# Designing a minibinder for a winged helix-turn-helix regulator

How does a small protein grip a surface where positive charges sit beside nonpolar side chains? Charged groups are costly to remove from water unless they find partners, whereas nonpolar groups favor burial. This largely helical site, on a winged helix-turn-helix transcriptional regulator from Verrucomicrobiaceae, presents both.

Target sequence: MSSSSRPCPALIARQASVFKALAHPGRMAMVHALADGPLPATQLATIAGCTPPTASRHLAVLRVAGVLRDERRGQQVFYHLSYPCVLSFAECIEHTEPDHQSSTPCCA

Starting 70-residue minibinder: SGWMNANRQLVRERAGELRRFQEAVRGLSQDAREDRIFEWAKELAAELARRGVDVSPENVSALLITESPP

Folding the sequences together gives this model.
Amino acid sequence: MSSSSRPCPALIARQASVFKALAHPGRMAMVHALADGPLPATQLATIAGCTPPTASRHLAVLRVAGVLRDERRGQQVFYHLSYPCVLSFAECIEHTEPDHQSSTPCCA
Amino acid sequence: SGWMNANRQLVRERAGELRRFQEAVRGLSQDAREDRIFEWAKELAAELARRGVDVSPENVSALLITESPP
Repeated sequence: MSSSSRPCPALIARQASVFKALAHPGRMAMVHALADGPLPATQLATIAGCTPPTASRHLAVLRVAGVLRDERRGQQVFYHLSYPCVLSFAECIEHTEPDHQSSTPCCA
Repeated sequence: SGWMNANRQLVRERAGELRRFQEAVRGLSQDAREDRIFEWAKELAAELARRGVDVSPENVSALLITESPP
């Protein structure tokens, strides 16, 4: 069965969109913050070190790509990580850094 | 997305303007470039609103960042 191993162009395009969404340090910081559970936009803005309007734009980028989903809780919107495997990929990058004596912390 | 197809000529013209502008200011940081994309997204969203299309500028900007416009 050799025909099932190649991804279709639509899947490749979707994957590229996800990686474009993740290609910003503030957006990656938001993704890491969501590892411990859902958070409101105001907390994500603080964690990413950006203004509320900038955070709103970053969250839209992540949501449109499918990385996050939002959930209304009364007057607030909470964001959930839809792709927890993004954190597994980040962990893989961390574990393949061989020189820990000279490295700057990735998460600080 | 559906509104991009329904308004292809407008989207194509605005995206072409944005691409030429981005080439002219390639020295800008990623933050500055995405801010500029958002400013174009506000103009496109306003034009779409006049045509009865209800999209937020944040969603328009997000699609311009993550997808290739037509």

All structures and binding outcomes here are a model's predictions, plausible but unmeasured. Mutations are always in the binder, and each mutant is built from and compared with the template, meaning the best design so far.

## Helix 3 and the target's basic residues

Q: What do E34Y and D35Y together do to affinity?

A: Predicted affinity falls sharply. In the template, Glu34 and Asp35 form salt bridges with the target's Arg27 and Arg57, respectively. The double tyrosine mutant cannot be placed reliably on the target. Lost charge pairing and added bulk are plausible causes, though neither mutation can be blamed individually.

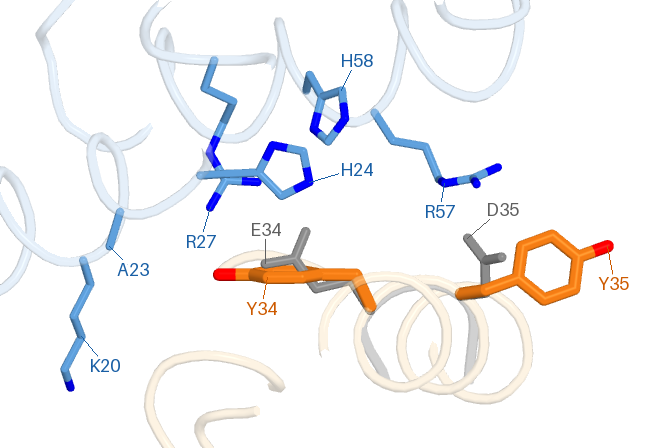
E34Y and D35Y, laid onto the template's pose near target Arg27 and Arg57, with old side chains gray, new ones orange and target residues blue. The close-ups each come from a single predicted structure, whose polar contacts are dashed; the text goes by what most predictions agree on, which may be fewer bonds.

Q: Should I worry that F38I might spoil binding?

A: Yes, binding is predicted to become much worse. The binder's Phe38 rests against target Arg57, and with isoleucine no dependable arrangement emerges. A flat aromatic ring probably offers arginine a surface that a short, branched side chain cannot.

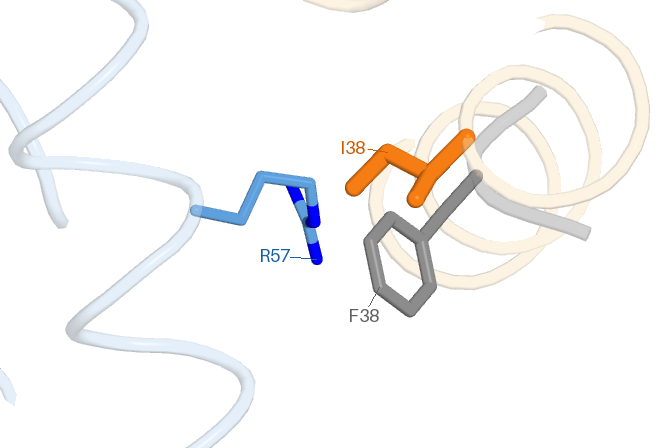
F38I beside target Arg57.

Q: Will the target be bound less tightly after Q30E?

A: Yes, less tightly, in the prediction. The binder's Gln30 hydrogen-bonds to the backbone of target Ala23 and lies against target His24. Glutamate only grazes that loop, and a new hydrogen bond from binder Ser68 to target Lys20 does not compensate. Glutamine's amide can donate a hydrogen bond while a carboxylate cannot, which may explain the loss.

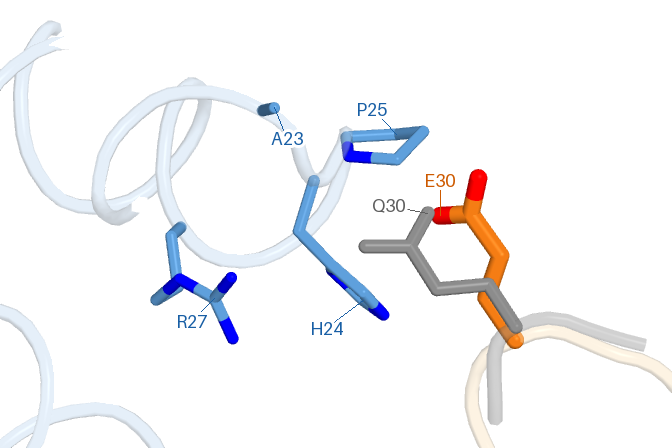
Q30E beside target Ala23, His24 and Pro25.

## Helix 4 and the target's nonpolar patch

Q: How does T66G affect affinity?

A: Computed affinity decreases. The binder's Thr66 touches target Ala21 and shares a backbone hydrogen bond with target Ser17. The glycine mutant's position is uncertain, but removing the side chain presumably sacrifices packing and may loosen the helix.

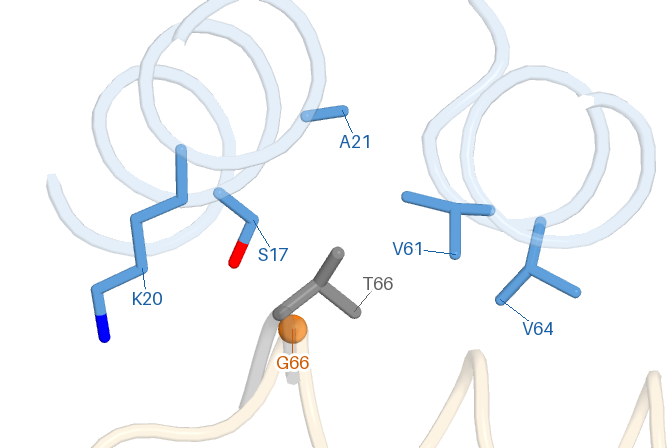
T66G near target Ser17 and Ala21.

Q: Is there reason to fear for binding with A62L?

A: Yes, predicted binding is far weaker. The binder's Ala62 nestles against Ala60, Val61 and Val64 of the target. With leucine, the model finds no convincing fit, suggesting room for a methyl group and little more.

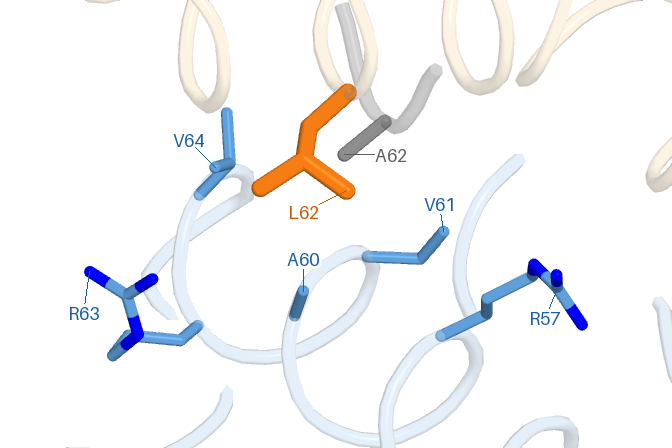
A62L facing target Ala60, Val61 and Val64.

Q: Does I65H loosen the binder's hold?

A: Yes, the modelled hold is much looser. The binder's Ile65 leans on target Val61, whereas the histidine mutant has no well-defined placement. A polar ring may be a poor match for these partly nonpolar surroundings.

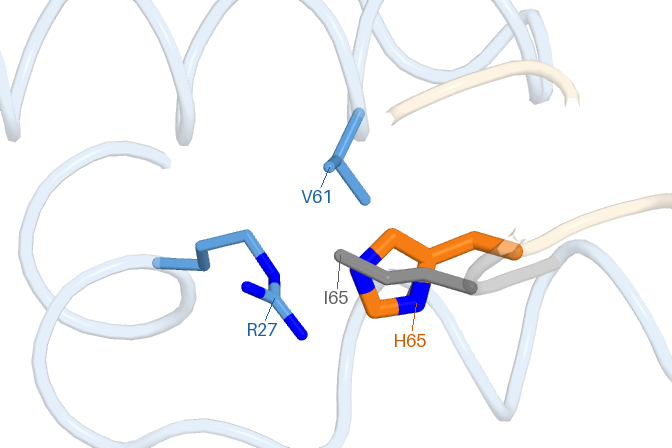
I65H near target Arg27 and Val61.

## The edges of the interface

Q: What is the effect of combining Q30F and D31F?

A: Predicted affinity drops. In the template's helix 3, Gln30 and Asp31 hydrogen-bond to the target's Ala23 backbone and His24, respectively. Phenylalanine side chains can make neither bond, a likely cost, although the mutant's geometry is unclear and the two effects cannot be separated.

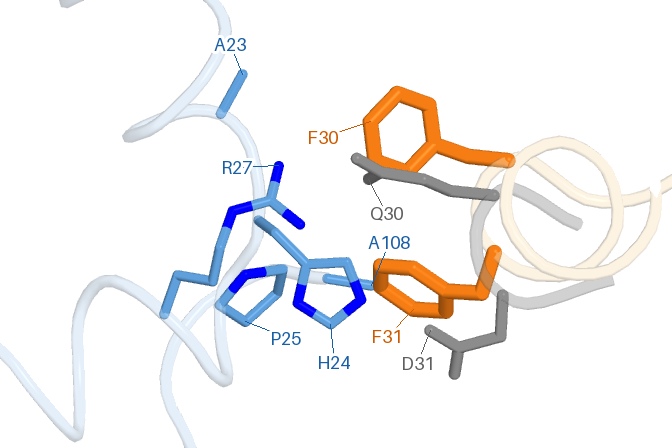
Q30F and D31F near target Ala23 and His24.

Q: Should I be concerned about making N59T and P69F together?

A: No, binding is predicted to improve, and this mutant becomes the template. On binder helix 4, Asn59 hydrogen-bonds to target Arg63, while threonine merely brushes target Arg63 and Val64. Position 69, in the binder's tail, has no lasting contact as either proline or phenylalanine. These contacts do not explain the gain, and neither mutation can take the credit alone.

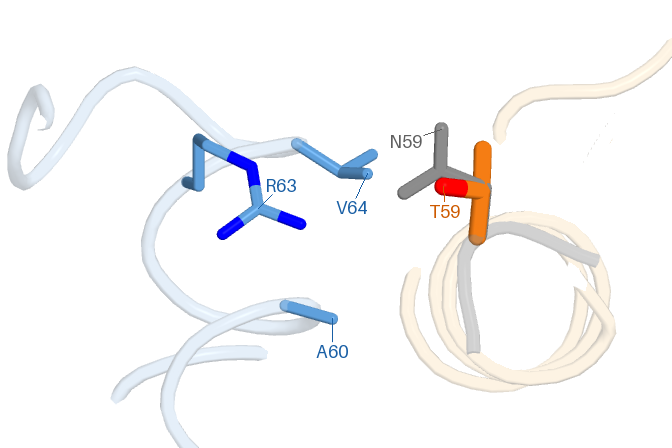
N59T near target Arg63 and Val64.

## Around the target's valines and Lys20

Q: Will A62L weaken binding in this new template?

A: Yes, by a wide margin in the prediction. The binder's Ala62 still sits against target Ala60, Val61 and Val64, and leucine again leaves the complex unresolved. The same result in a second background strengthens the inference that space is tight.

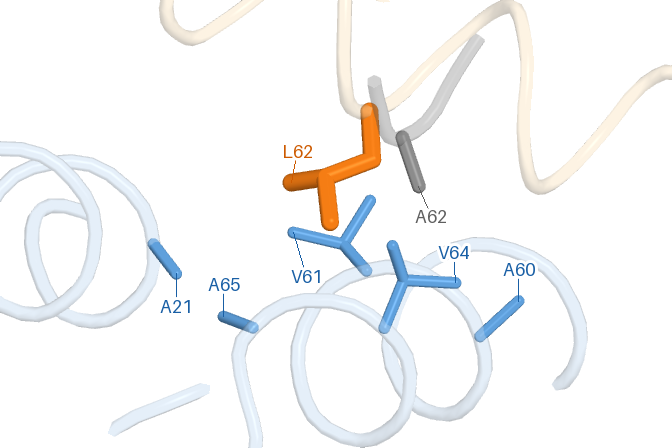
A62L near target Ala60, Val61, Val64 and Ala65.

Q: How does affinity respond to T59W with I65F?

A: Computed affinity plunges. The template's Thr59 skims target Arg63 and Val64, and its Ile65 meets target Val61. With large rings at both positions, no trustworthy complex appears. Crowding is a reasonable guess, from either mutation or both.

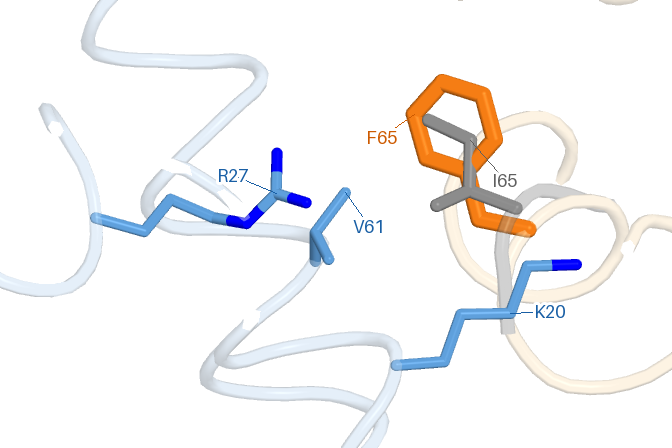
I65F near target Lys20, Arg27 and Val61.

Q: Could D35E with E67Y wreck binding?

A: Apparently not: predicted binding is about the same, and the template is kept. Binder position 35 loses its salt bridge to target Arg57. Position 67 trades packing and a salt bridge with target Lys20 for a glancing touch on target Val64.

Elsewhere, binder Ile65 and Thr66 gain backbone hydrogen bonds to target Lys20, giving up their packing on target Val61 and bond to target Ser17, respectively. Binder Glu58 also reaches target Ser56. These gains may offset the losses.

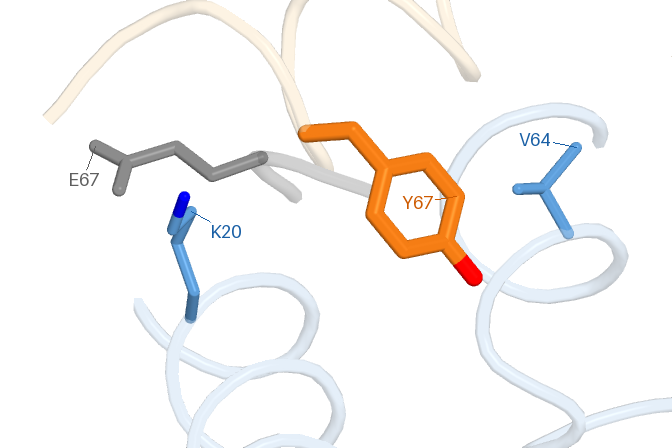
E67Y near target Lys20 and Val64.

## Against the target's Arg57

Q: Is the target held less tightly after F38D?

A: Yes, the predicted grip weakens. Like the binder's Phe38, aspartate lies against target Arg57, and it even adds a salt bridge, but binder Glu58 loses its packing on that arginine. With binder Asp35 already paired to it, another charge may be worth less than the ring.

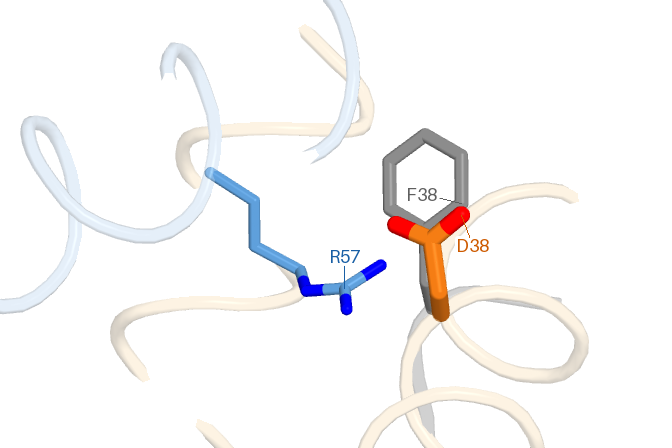
F38D beside target Arg57.

Q: What does F38L do to affinity?

A: Modelled affinity decreases. Leucine preserves the contact with target Arg57, and binder Glu34 gains a salt bridge to that residue, so the contacts alone do not explain the decline. Together with the isoleucine and aspartate results, it suggests that phenylalanine's broad aromatic face matters beyond simply being nonpolar.

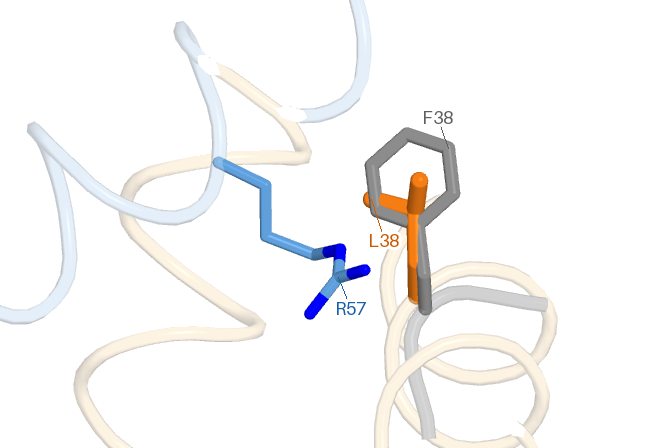
F38L beside target Arg57.

## Across the binding faces of helices 3 and 4

Q: Should I worry about pairing A62K with E67S?

A: Yes, binding is expected to suffer badly. The template's Ala62 fits against target Ala60, Val61 and Val64, while its Glu67 forms a salt bridge with target Lys20. The mutant has no credible docking position. A long, charged lysine probably fits the nonpolar patch poorly, though losing the glutamate may contribute.

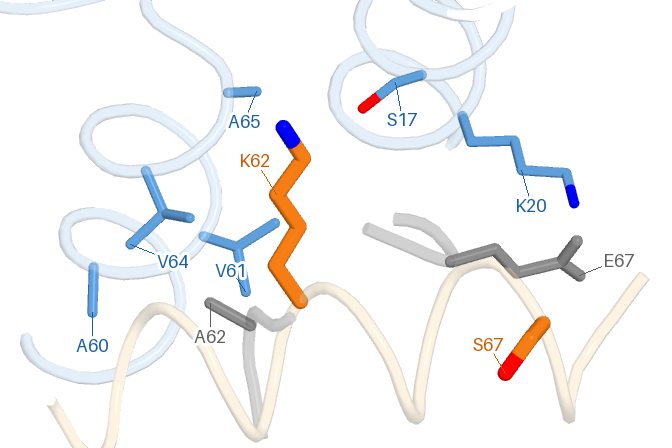
A62K and E67S near target Lys20, Ala60, Val61 and Val64.

Q: Will the target be bound less tightly after T66M?

A: No, more tightly by prediction, so T66M joins the template. The binder's Thr66 contacts target Ser17 and Ala21. Methionine keeps that packing and adds target Lys20, to which the backbone hydrogen bond also shifts. Binder Ile65 exchanges its contact with target Val61 for a backbone hydrogen bond to the same lysine, and binder Glu58 picks up target Ser56. A longer nonpolar side chain seems to seat helix 4 more favorably.

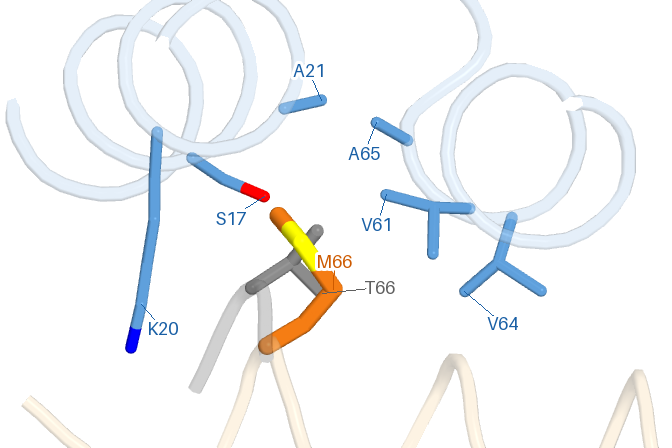
T66M near target Ser17, Lys20 and Ala21.

Q: How do A62D and L63E together affect affinity?

A: Predicted affinity falls steeply. In the template, Ala62 covers target Ala60, Val61 and Val64, while Leu63 only just reaches the last of these. The model cannot settle on a placement for the mutant. Despite the site's positive charges, acids here would probably shed water against a nonpolar surface for little return.

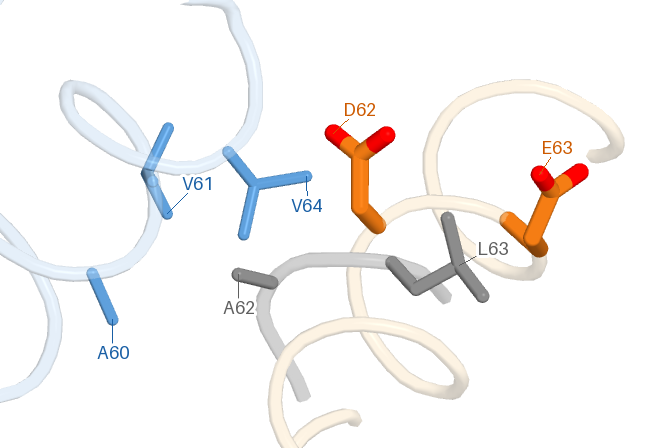
A62D and L63E facing target Ala60, Val61 and Val64.

Q: Is E34P with F69Y a cause for concern?

A: Yes, computed binding is far worse. The template's Glu34 pairs with target Arg27, and its Phe69 now has a backbone hydrogen bond to target Lys20. How the mutant would sit is unclear. Proline removes the charge and tends to disrupt helices, making it the likelier cause, but it is not tested alone.

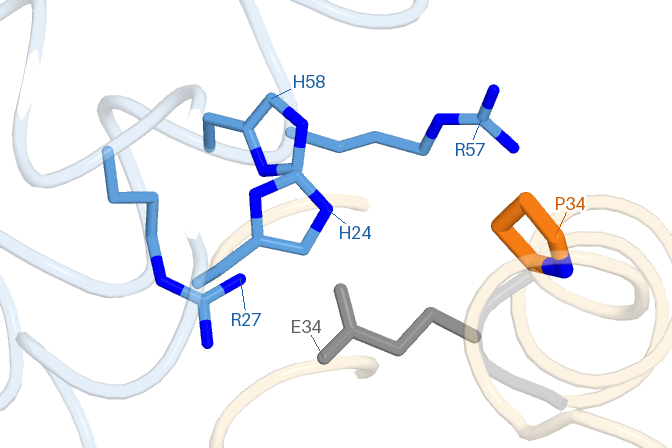
E34P, laid onto the template's pose near target Arg27 and Arg57.

Q: Does M66L slacken the grip on the target?

A: No, the predicted grip tightens, and M66L is carried forward. The binder's Met66 lies against target Ser17, Lys20 and Ala21. Leucine gives up the serine contact and the backbone bond to the lysine, but spans from target Lys20 and Ala21 to target Val61, Val64 and Ala65. Binder Trp3, on helix 1, also comes to rest on target Val64. Leucine's branched tip plausibly fills the space between the target's helices better.

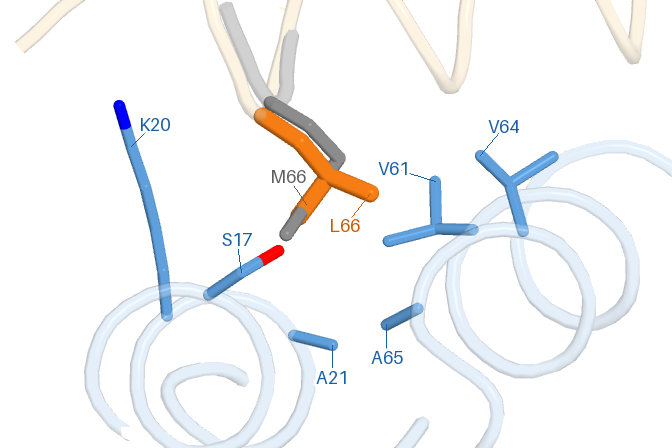
M66L among target Lys20, Ala21, Val61, Val64 and Ala65.

Q: What happens to affinity with E34L and D35Y?

A: Predicted affinity decreases, so the template stands. The binder loses its salt bridges to target Arg27 and Arg57. Its Leu34 instead lies against target Arg57 and His58, while its Tyr35 scarcely reaches target Arg57. The new packing apparently cannot replace the charge pairing.

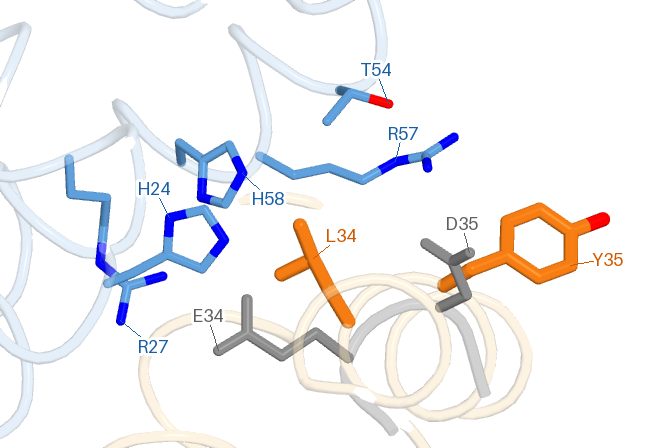
E34L and D35Y near target Arg27, Arg57 and His58.

## The interface as a whole

The best design carries N59T, T66L (by way of methionine) and P69F. It is predicted to bind far better than the starting design, and its interface is modelled with confidence.

Final sequence: SGWMNANRQLVRERAGELRRFQEAVRGLSQDAREDRIFEWAKELAAELARRGVDVSPETVSALLILESFP

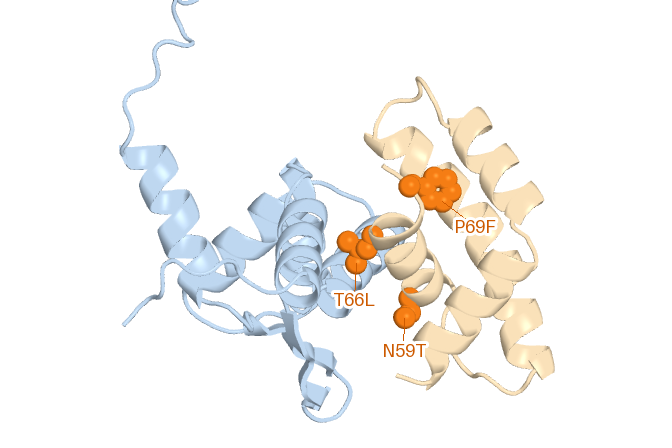
The final complex, with the target pale blue, the binder pale orange and the side chains changed by N59T, T66L and P69F as orange spheres.

On binder helix 4, the predictions favor nonpolar side chains sized to their places: a small alanine at 62 against the target's valine patch, a larger leucine at 66 reaching from that patch to target Ala21, and isoleucine retained at 65. Binder Thr59 and Phe69 are supported only as a pair. In the final model, the former hydrogen-bonds to target Arg63 and the latter makes a backbone hydrogen bond to target Lys20.

On binder helix 3, they favor hydrogen-bonding Gln30 and Asp31 at the target's Ala23–His24 loop, acids at 34 and 35 opposite target Arg27 and Arg57, and an aromatic ring at 38 against target Arg57. The evidence for positions 31, 34 and 35 comes only from double mutants, and one of them loses the salt bridge at 35 with no evident net cost.

The predictions argue against bulk or charge at binder position 62, rings at 65, glycine at 66, glutamate at 30, replacing both acids at 34 and 35, and trading the ring at 38 for an aliphatic or acidic side chain.